Side-chain swaps in a minibinder against a putative nitrogen fixation-like protein

The target is a putative nitrogen fixation-like protein from Magnetofaba australis.

Target sequence: MIFLTESRYTPQERKSMKVAITSQNRKSVTQHAGKCRNYWLYTVEAGVVVNKELLELPMGQAFHDWPHGQPHPIDGVDLYITASVGQGLRNRLAQNGTHVVITEQTDLELALEEGLASLAAE

Starting binder sequence: PSEEIRRLIREIARLAFRVYKIAGDDEVLGIIDLAGRLAGVHSDEVFEALDNRDPEGLERILERISEEDLLELRRRLLEIIRRNSQ

In silico complex, binder last:
């Protein structure tokens, strides 16, 4: 039995997955992630959405305006879906181990399906 | 404001929406920060006008900017468009 095969069947596949979609207007995907203050947060278990909630940050608390080195509310997500992301935010998400999906979908449900499918294909 | 300045503001708004659509985050966020600073408003107000597709809201913000600074903003927007159209 190959050790790599056993490690691919990790506890993370059995745990909740946190997904964020940038959605400043709360109805569609926000094009530029760095100034976005509002996110739809999904909890996904075994490919099924089990919770959906809105995270709203006050004026001045978008990542672009966020103090360097401080924890940000989005740090804990496993999958981050947006239309465009700047280098600083992309680097932060990579450091967190967050998978980033860049989508052309404006529809939130289509964007979520695309992001989940992309992660499953890895 | 004079008709010349009104025309300049409408042109700048059109250019800003085009930049928002075609340029990457870093260039877009830079323009948003610049416009907010020049107008004396929080950059979130500029961002929201662009993201909500609100040309009248953006024009009201631009009315706060001096003609000299409007001309510089236009120059930067045109440069970004040029870079992102090739």
């Amino acid at each position: 039995m190959i050790f790599l095969t056993e490690s691919r069947y990790t506890p993370q596949e059995r745990k909740s997955m946190k997904v964020a979609i940038t959605s400043q207007n709360r109805k569609s995907v926000t094009q530029h992630a760095g100034k976005c203050r509002n996110y739809w947060l999904y909890t996904v278990e075994a490919g099924v959405v089990v919770n959906k909630e809105l995270l709203e940050l006050p004026m001045g608390q978008a990542f672009h305006d966020w103090p360097h080195g401080q924890p940000h509310p989005i740090d804990g997500v496993d999958l981050y879906i947006t239309a465009s992301v700047g280098q600083g935010l992309r680097n932060r998400l990579a450091q967190n181990g967050t998978h980033v999906v860049i989508t052309e979908q404006t529809d939130l449900e289509l964007a979520l399906e695309e992001g989940l499918a992309s992660l499953a294909a890895e | 404001p004079s008709e010349e300045i009104r025309r300049l503001i409408r042109e700048i708004a059109r250019l800003a929406f085009r930049v928002y659509k075609i340029a990457g985050d870093d260039e877009v966020l830079g323009i948003i920060d610049l416009a907010g600073r020049l107008a004396g408003v929080h950059s979130d107000e500029v961002f929201e006008a662009l993201d909500n597709r609100d040309p009248e809201g953006l024009e009201r913000i631009l009315e706060r900017i001096s003609e000299e600074d409007l001309l510089e903003l236009r120059r930067r927007l045109l440069e970004i468009i040029r870079r992102n159209s090739q």

All structures here are computed models of binder and target, and all outcomes are predictions drawn from them, not measurements.

The first trial, p.Asp25Glu in binder helix 2, improves predicted binding over the starting design. Both acids hydrogen-bond to target His32 and Ser84 and to the backbone of Ala33, Gly34 and Gly86. Glutamate gives up a bond to the target's Val85 backbone but settles against Ala33, while neighbouring binder Asp26 now reaches target Gly86 and Gln87. The extra methylene probably lets both binder residues engage at once. This variant becomes the reference, the design that subsequent swaps build on and are judged against.

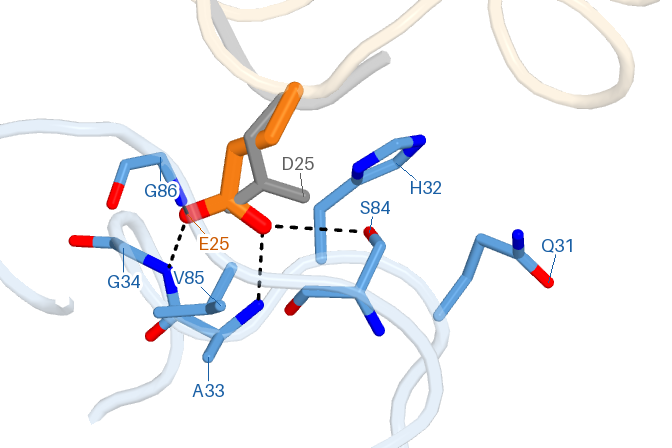
The swap p.Asp25Glu, with the old side chain gray, the new one orange and target residues, including His32, Ser84 and Gly86, blue. Dashes in these pictures mark polar contacts in a single prediction; the text follows the consensus of the predictions, so the two can differ.

With p.Gly30Ala, predicted binding is essentially unchanged. Neither residue at this helix 2 position keeps in contact with the target, which may be why the added methyl matters little, although binder Leu29 parts from target Gly34. The swap is not kept.

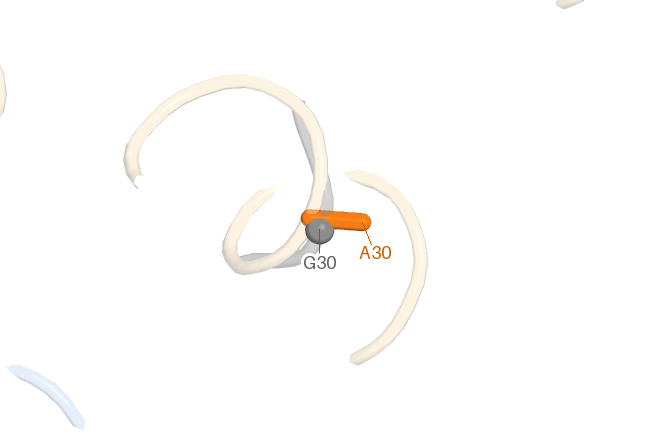
The swap p.Gly30Ala, with no target residue near enough to show.

The swap p.Val28Gln is predicted to be severely damaging. In helix 2, valine rests against target His32, whereas glutamine only grazes it and Gln31. Binder Tyr20 also loses its hold on that histidine. A compact nonpolar group seems to support the ring better than a flexible amide, and Val28 stays.

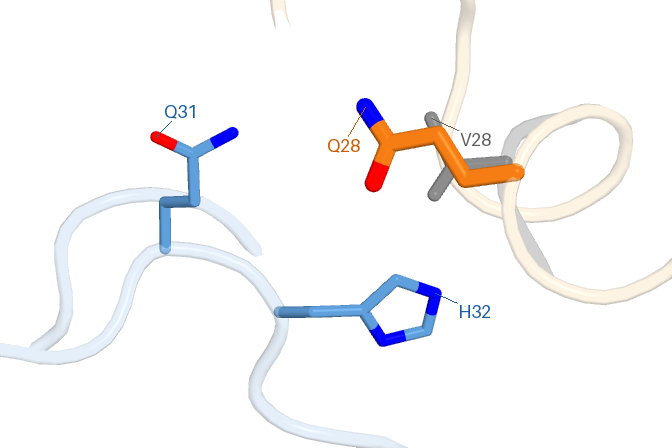
The swap p.Val28Gln beside target Gln31 and His32.

Predicted affinity decreases sharply with p.Glu25Leu. Leucine still touches target His32 and Gly86, but all of glutamate's hydrogen bonds disappear, as do the contacts of binder Asp26. Hydrocarbon bulk apparently cannot replace a carboxylate among these polar groups, so the reference stands.

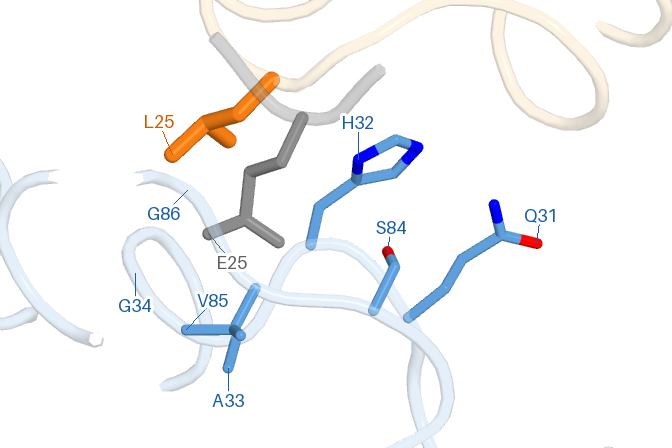
The swap p.Glu25Leu among target His32, Ser84 and Gly86.

In the next trial, p.Leu29Tyr greatly underperforms in silico. Tyrosine preserves leucine's contacts from helix 2 to target Gly34, Lys35 and His64, and adds a hydrogen bond to the Gly34 backbone. Binder Glu25, however, loses its bonds to the backbone of target Ala33 and Gly34. The larger ring may gain its bond at the expense of more valuable ones. Leu29 is retained.

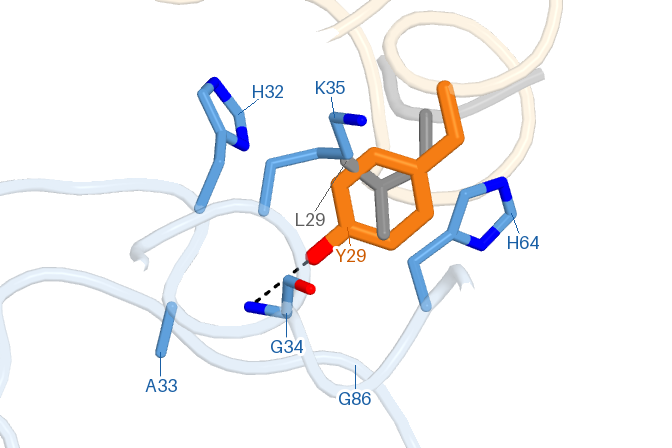
The swap p.Leu29Tyr near target Gly34, Lys35 and His64.

The helix 3 swap p.Glu48Lys reduces predicted binding. Glutamate forms a salt bridge with target Arg37, while lysine finds no lasting partner. Losing that charge pair is the likely cost, and Glu48 stays.

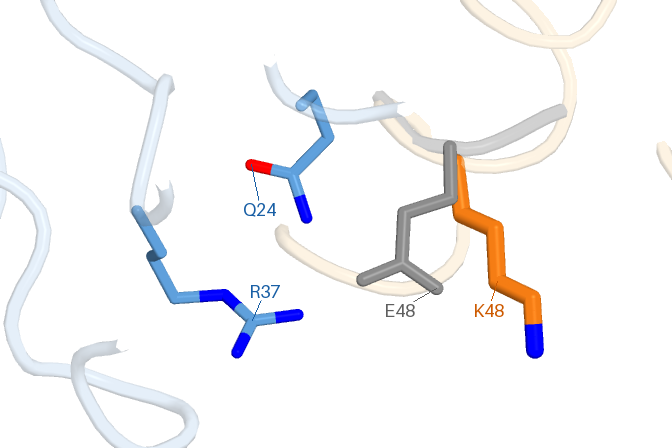
The swap p.Glu48Lys with target Gln24 and Arg37.

Back in helix 2, p.Asp26Ala is predicted to destabilize the complex greatly. Aspartate lies against target Gly86 and hydrogen-bonds to the Gln87 backbone, and alanine does neither. Binder Glu25 also loses its bond to target His32, suggesting that the adjacent acids help position each other. The swap is dropped.

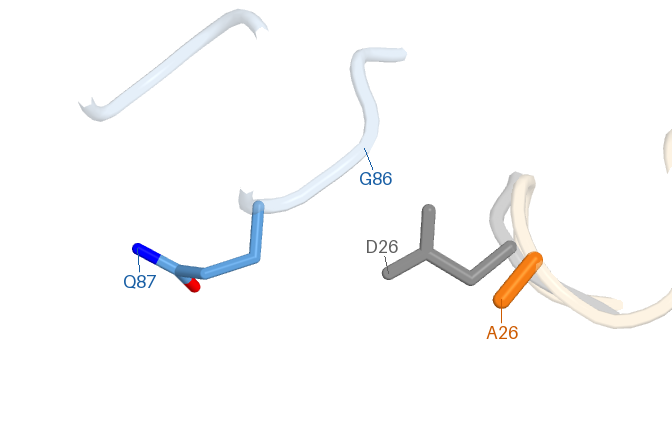
The swap p.Asp26Ala beside target Gly86 and Gln87.

The swap p.Ala23Ser is predicted to be tolerated, with no clear gain. From the loop before helix 2, either residue merely brushes target His32, so the hydroxyl seems to have little to do. Binder Leu29 again leaves target Gly34 without evident cost. The reference keeps alanine.

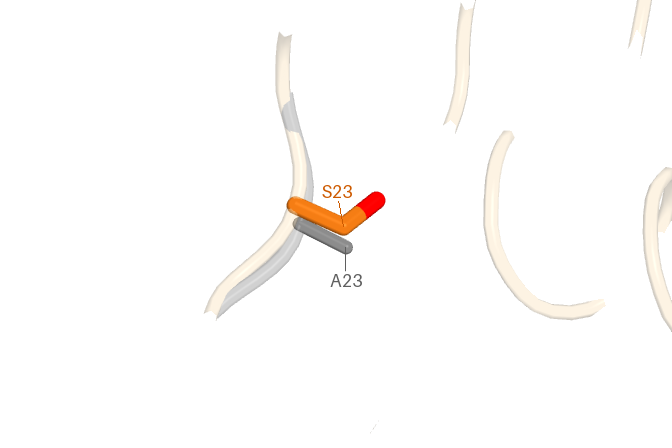
The swap p.Ala23Ser, with no target residue close enough to be drawn.

Predicted affinity increases with p.Asp51Glu in helix 3. Aspartate only skims target Gln24, Thr30 and Gln31. Glutamate fits against the first two and hydrogen-bonds to the backbone of the third, while binder Glu25 gains a bond to the target's Val85 backbone. Longer reach appears to turn a marginal position into a useful one. This design, carrying Glu25 and Glu51, becomes the reference.

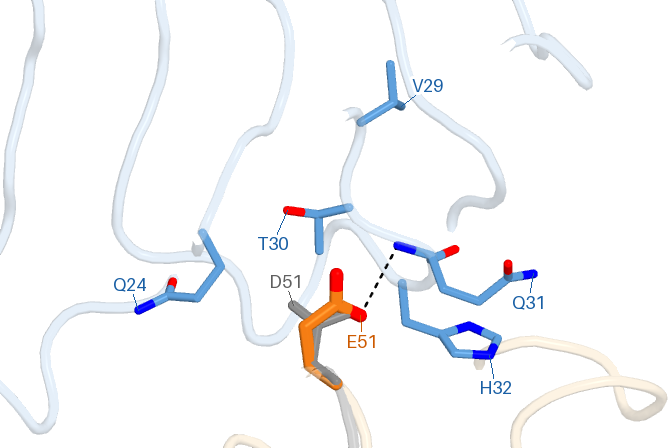
The swap p.Asp51Glu with target Gln24, Thr30 and Gln31.

The charge reversal p.Glu25Lys is predicted to be highly damaging. The variant cannot be placed reliably on the target, so its contacts are unknown. Lysine's ammonium group cannot accept hydrogen bonds, which plausibly makes it a poor match for the backbone amides that surround glutamate. The reference is unchanged.

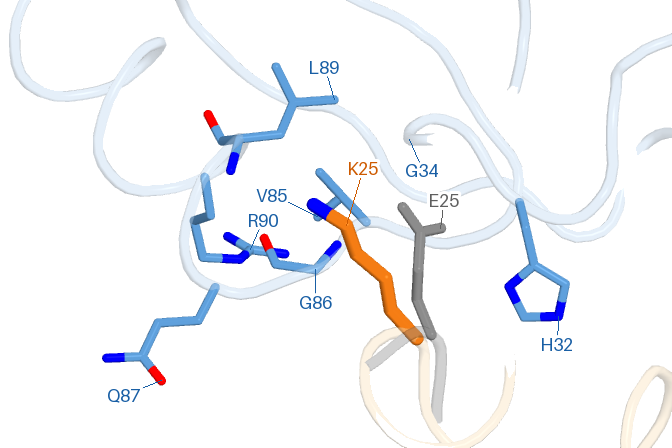
The p.Glu25Lys variant overlaid on the reference pose, near target His32, Gly86 and Arg90.

With p.Glu51Arg, predicted binding is greatly reduced. Here too the model yields no trustworthy arrangement of the complex. A bulky cation presumably cannot reproduce glutamate's fit along target Gln24, Thr30 and Gln31, though no contacts are available to confirm this. Glu51 remains.

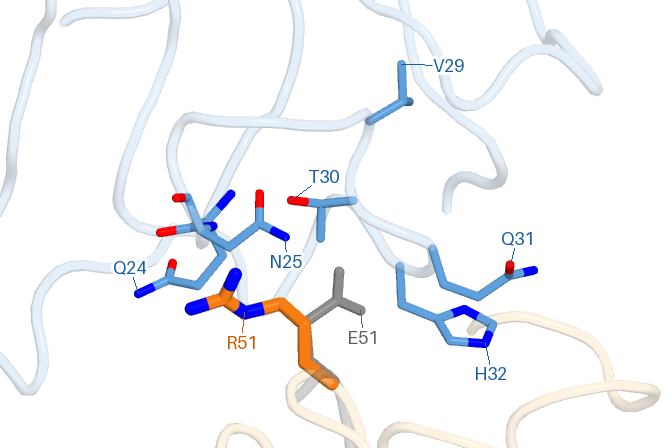
The p.Glu51Arg variant overlaid on the reference pose, near target Gln24, Thr30 and Gln31.

The reversion p.Glu25Asp underperforms in silico. Aspartate keeps most of the hydrogen bonds but loses the one to the target's Val85 backbone and the close fit against Ala33, while binder Asp26 slips off target Gly86. As in the first trial, the longer acid seems to seat this region better, and it is retained.

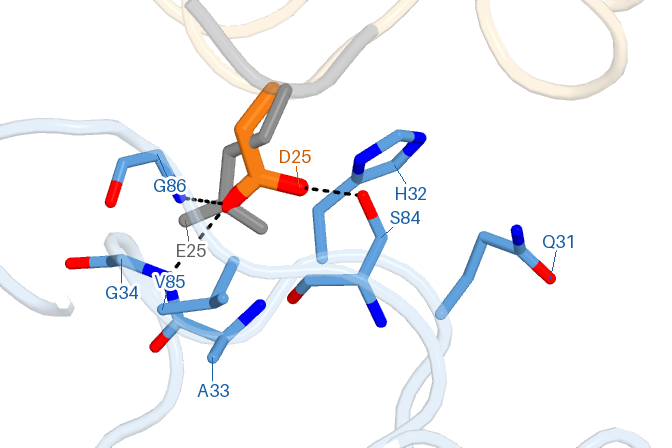
The swap p.Glu25Asp among target His32, Ala33, Val85 and Gly86.

In helix 3, p.Ser43Asp is predicted to destabilize the complex. Serine's hydrogen bond to target Lys35 becomes a salt bridge, but the new charge lies near target Asp65, and binder Asp44 fits less closely against target Arg37. Repulsion may outweigh the added attraction. Ser43 stays.

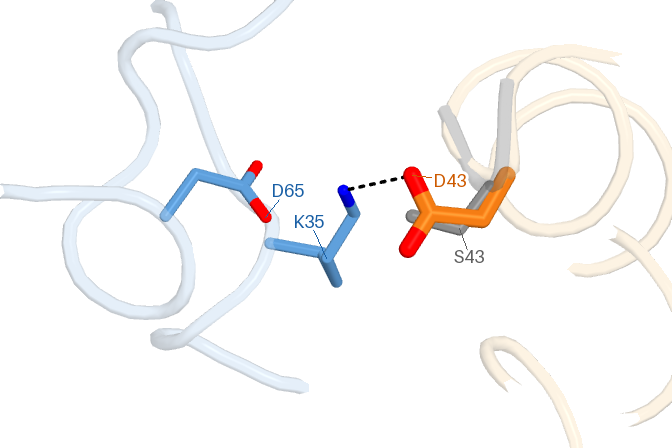
The swap p.Ser43Asp with target Lys35 and Asp65.

The helix 1 swap p.Tyr20Arg brings a large decrease in predicted affinity. Tyrosine lies across target Gln31 and His32, with a backbone hydrogen bond to the latter, whereas arginine offers only a bond to Gln31. Binder Asp26 also loses its target contacts, so the aromatic ring may steady more than its immediate surroundings. The reference keeps Tyr20.

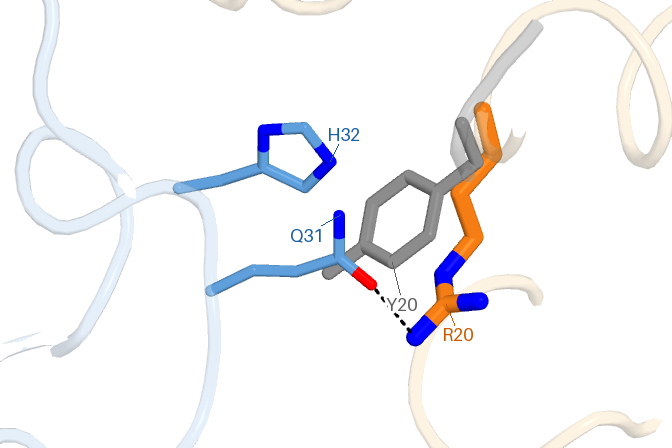
The swap p.Tyr20Arg beside target Gln31 and His32.

Tried again, now alongside Glu51, p.Glu25Leu is still predicted to be severely damaging. Leucine touches target His32, Ser84 and Val85 without hydrogen-bonding, and binder Asp26 disengages. New bonds elsewhere, including one from binder Glu51 to target Thr30, apparently cannot compensate. The swap is discarded.

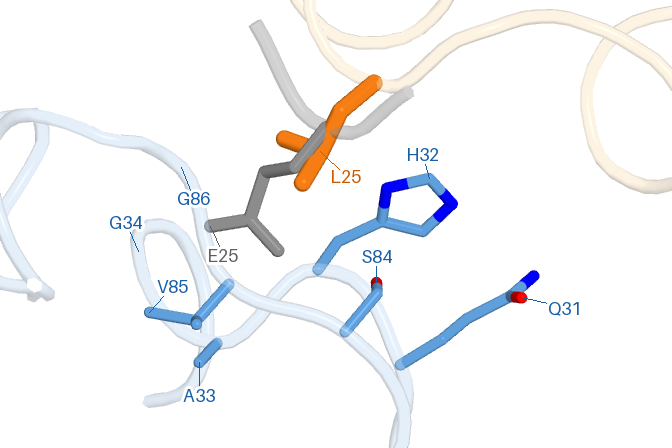
The swap p.Glu25Leu near target His32, Ser84 and Val85.

Predicted binding is about the same after p.Asn52Ala. This helix 3 asparagine only just reaches target Asn25, and alanine has no persistent contact, so little seems to be at stake. The reference retains Asn52.

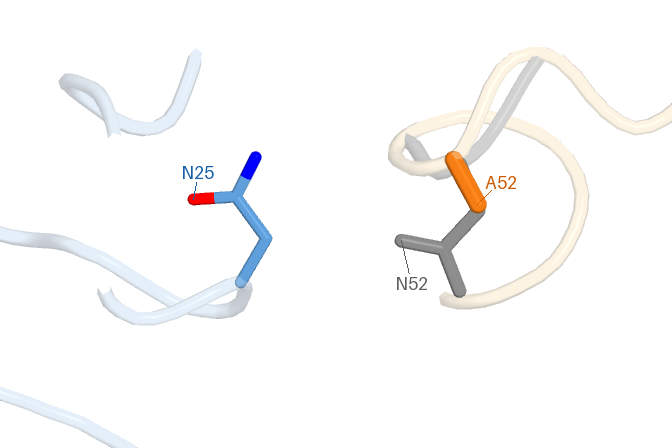
The swap p.Asn52Ala beside target Asn25.

The swap p.Phe47Leu underperforms in silico by a wide margin. From helix 3, phenylalanine spans target Gln24, Thr30, Lys35 and Cys36, of which leucine reaches only Lys35. Binder Glu25 also loses its bond to target His32, and binder Asp26 detaches. This surface seems to need the breadth of the ring as well as its hydrophobicity, and Phe47 stays.

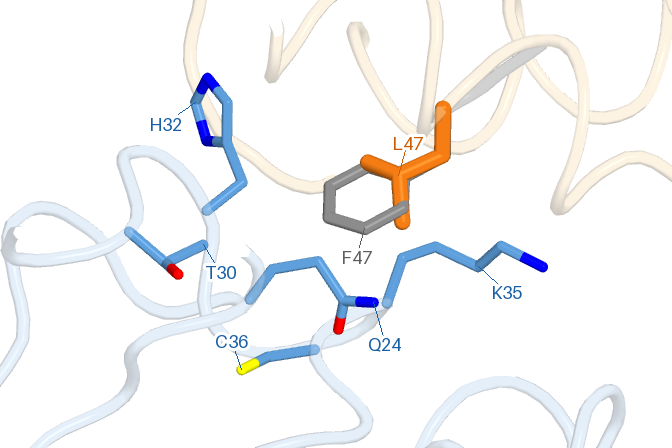
The swap p.Phe47Leu among target Gln24, Thr30, Lys35 and Cys36.

The best design overall combines p.Asp25Glu and p.Asp51Glu. It far outperforms the starting design in silico, and its interface is modelled with confidence.

Final binder sequence: PSEEIRRLIREIARLAFRVYKIAGEDEVLGIIDLAGRLAGVHSDEVFEALENRDPEGLERILERISEEDLLELRRRLLEIIRRNSQ

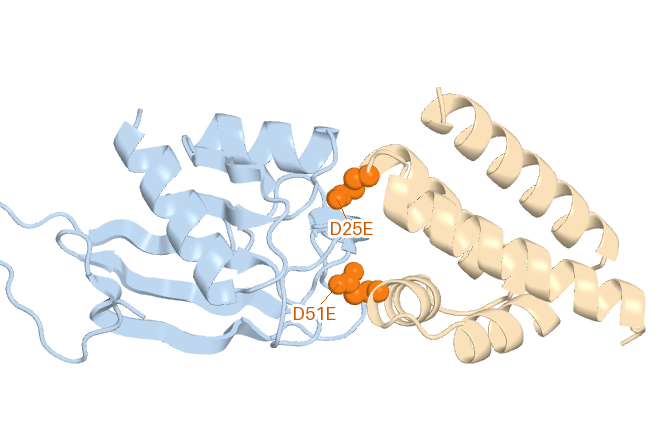
The whole final complex, with the target pale blue, the binder pale orange and binder Glu25 and Glu51 as orange spheres.

The predictions favor a binder whose acids reach the target's exposed backbone. Glutamate is preferred to aspartate at binder position 25, facing target His32 to Gly34 and Ser84 to Gly86, and at position 51, facing target Gln31. Binder Asp26 adds a bond to the target's Gln87 backbone. Around these acids, the models favor closely fitted side chains: an aromatic ring at position 20 and a compact nonpolar group at 28 against target His32, leucine at 29, and a broad ring at 47. Target Arg37 is better served by an acid at binder position 48, and target Lys35 by neutral serine at 43.

The predictions argue against leucine or lysine at binder position 25, positive charge at 20, 48 or 51, trimming 26 or 47, a long polar group at 28, a bulky ring at 29, and an extra acid at 43 near target Asp65. The small changes tried at binder positions 23, 30 and 52 are predicted to be tolerated but offer no clear benefit.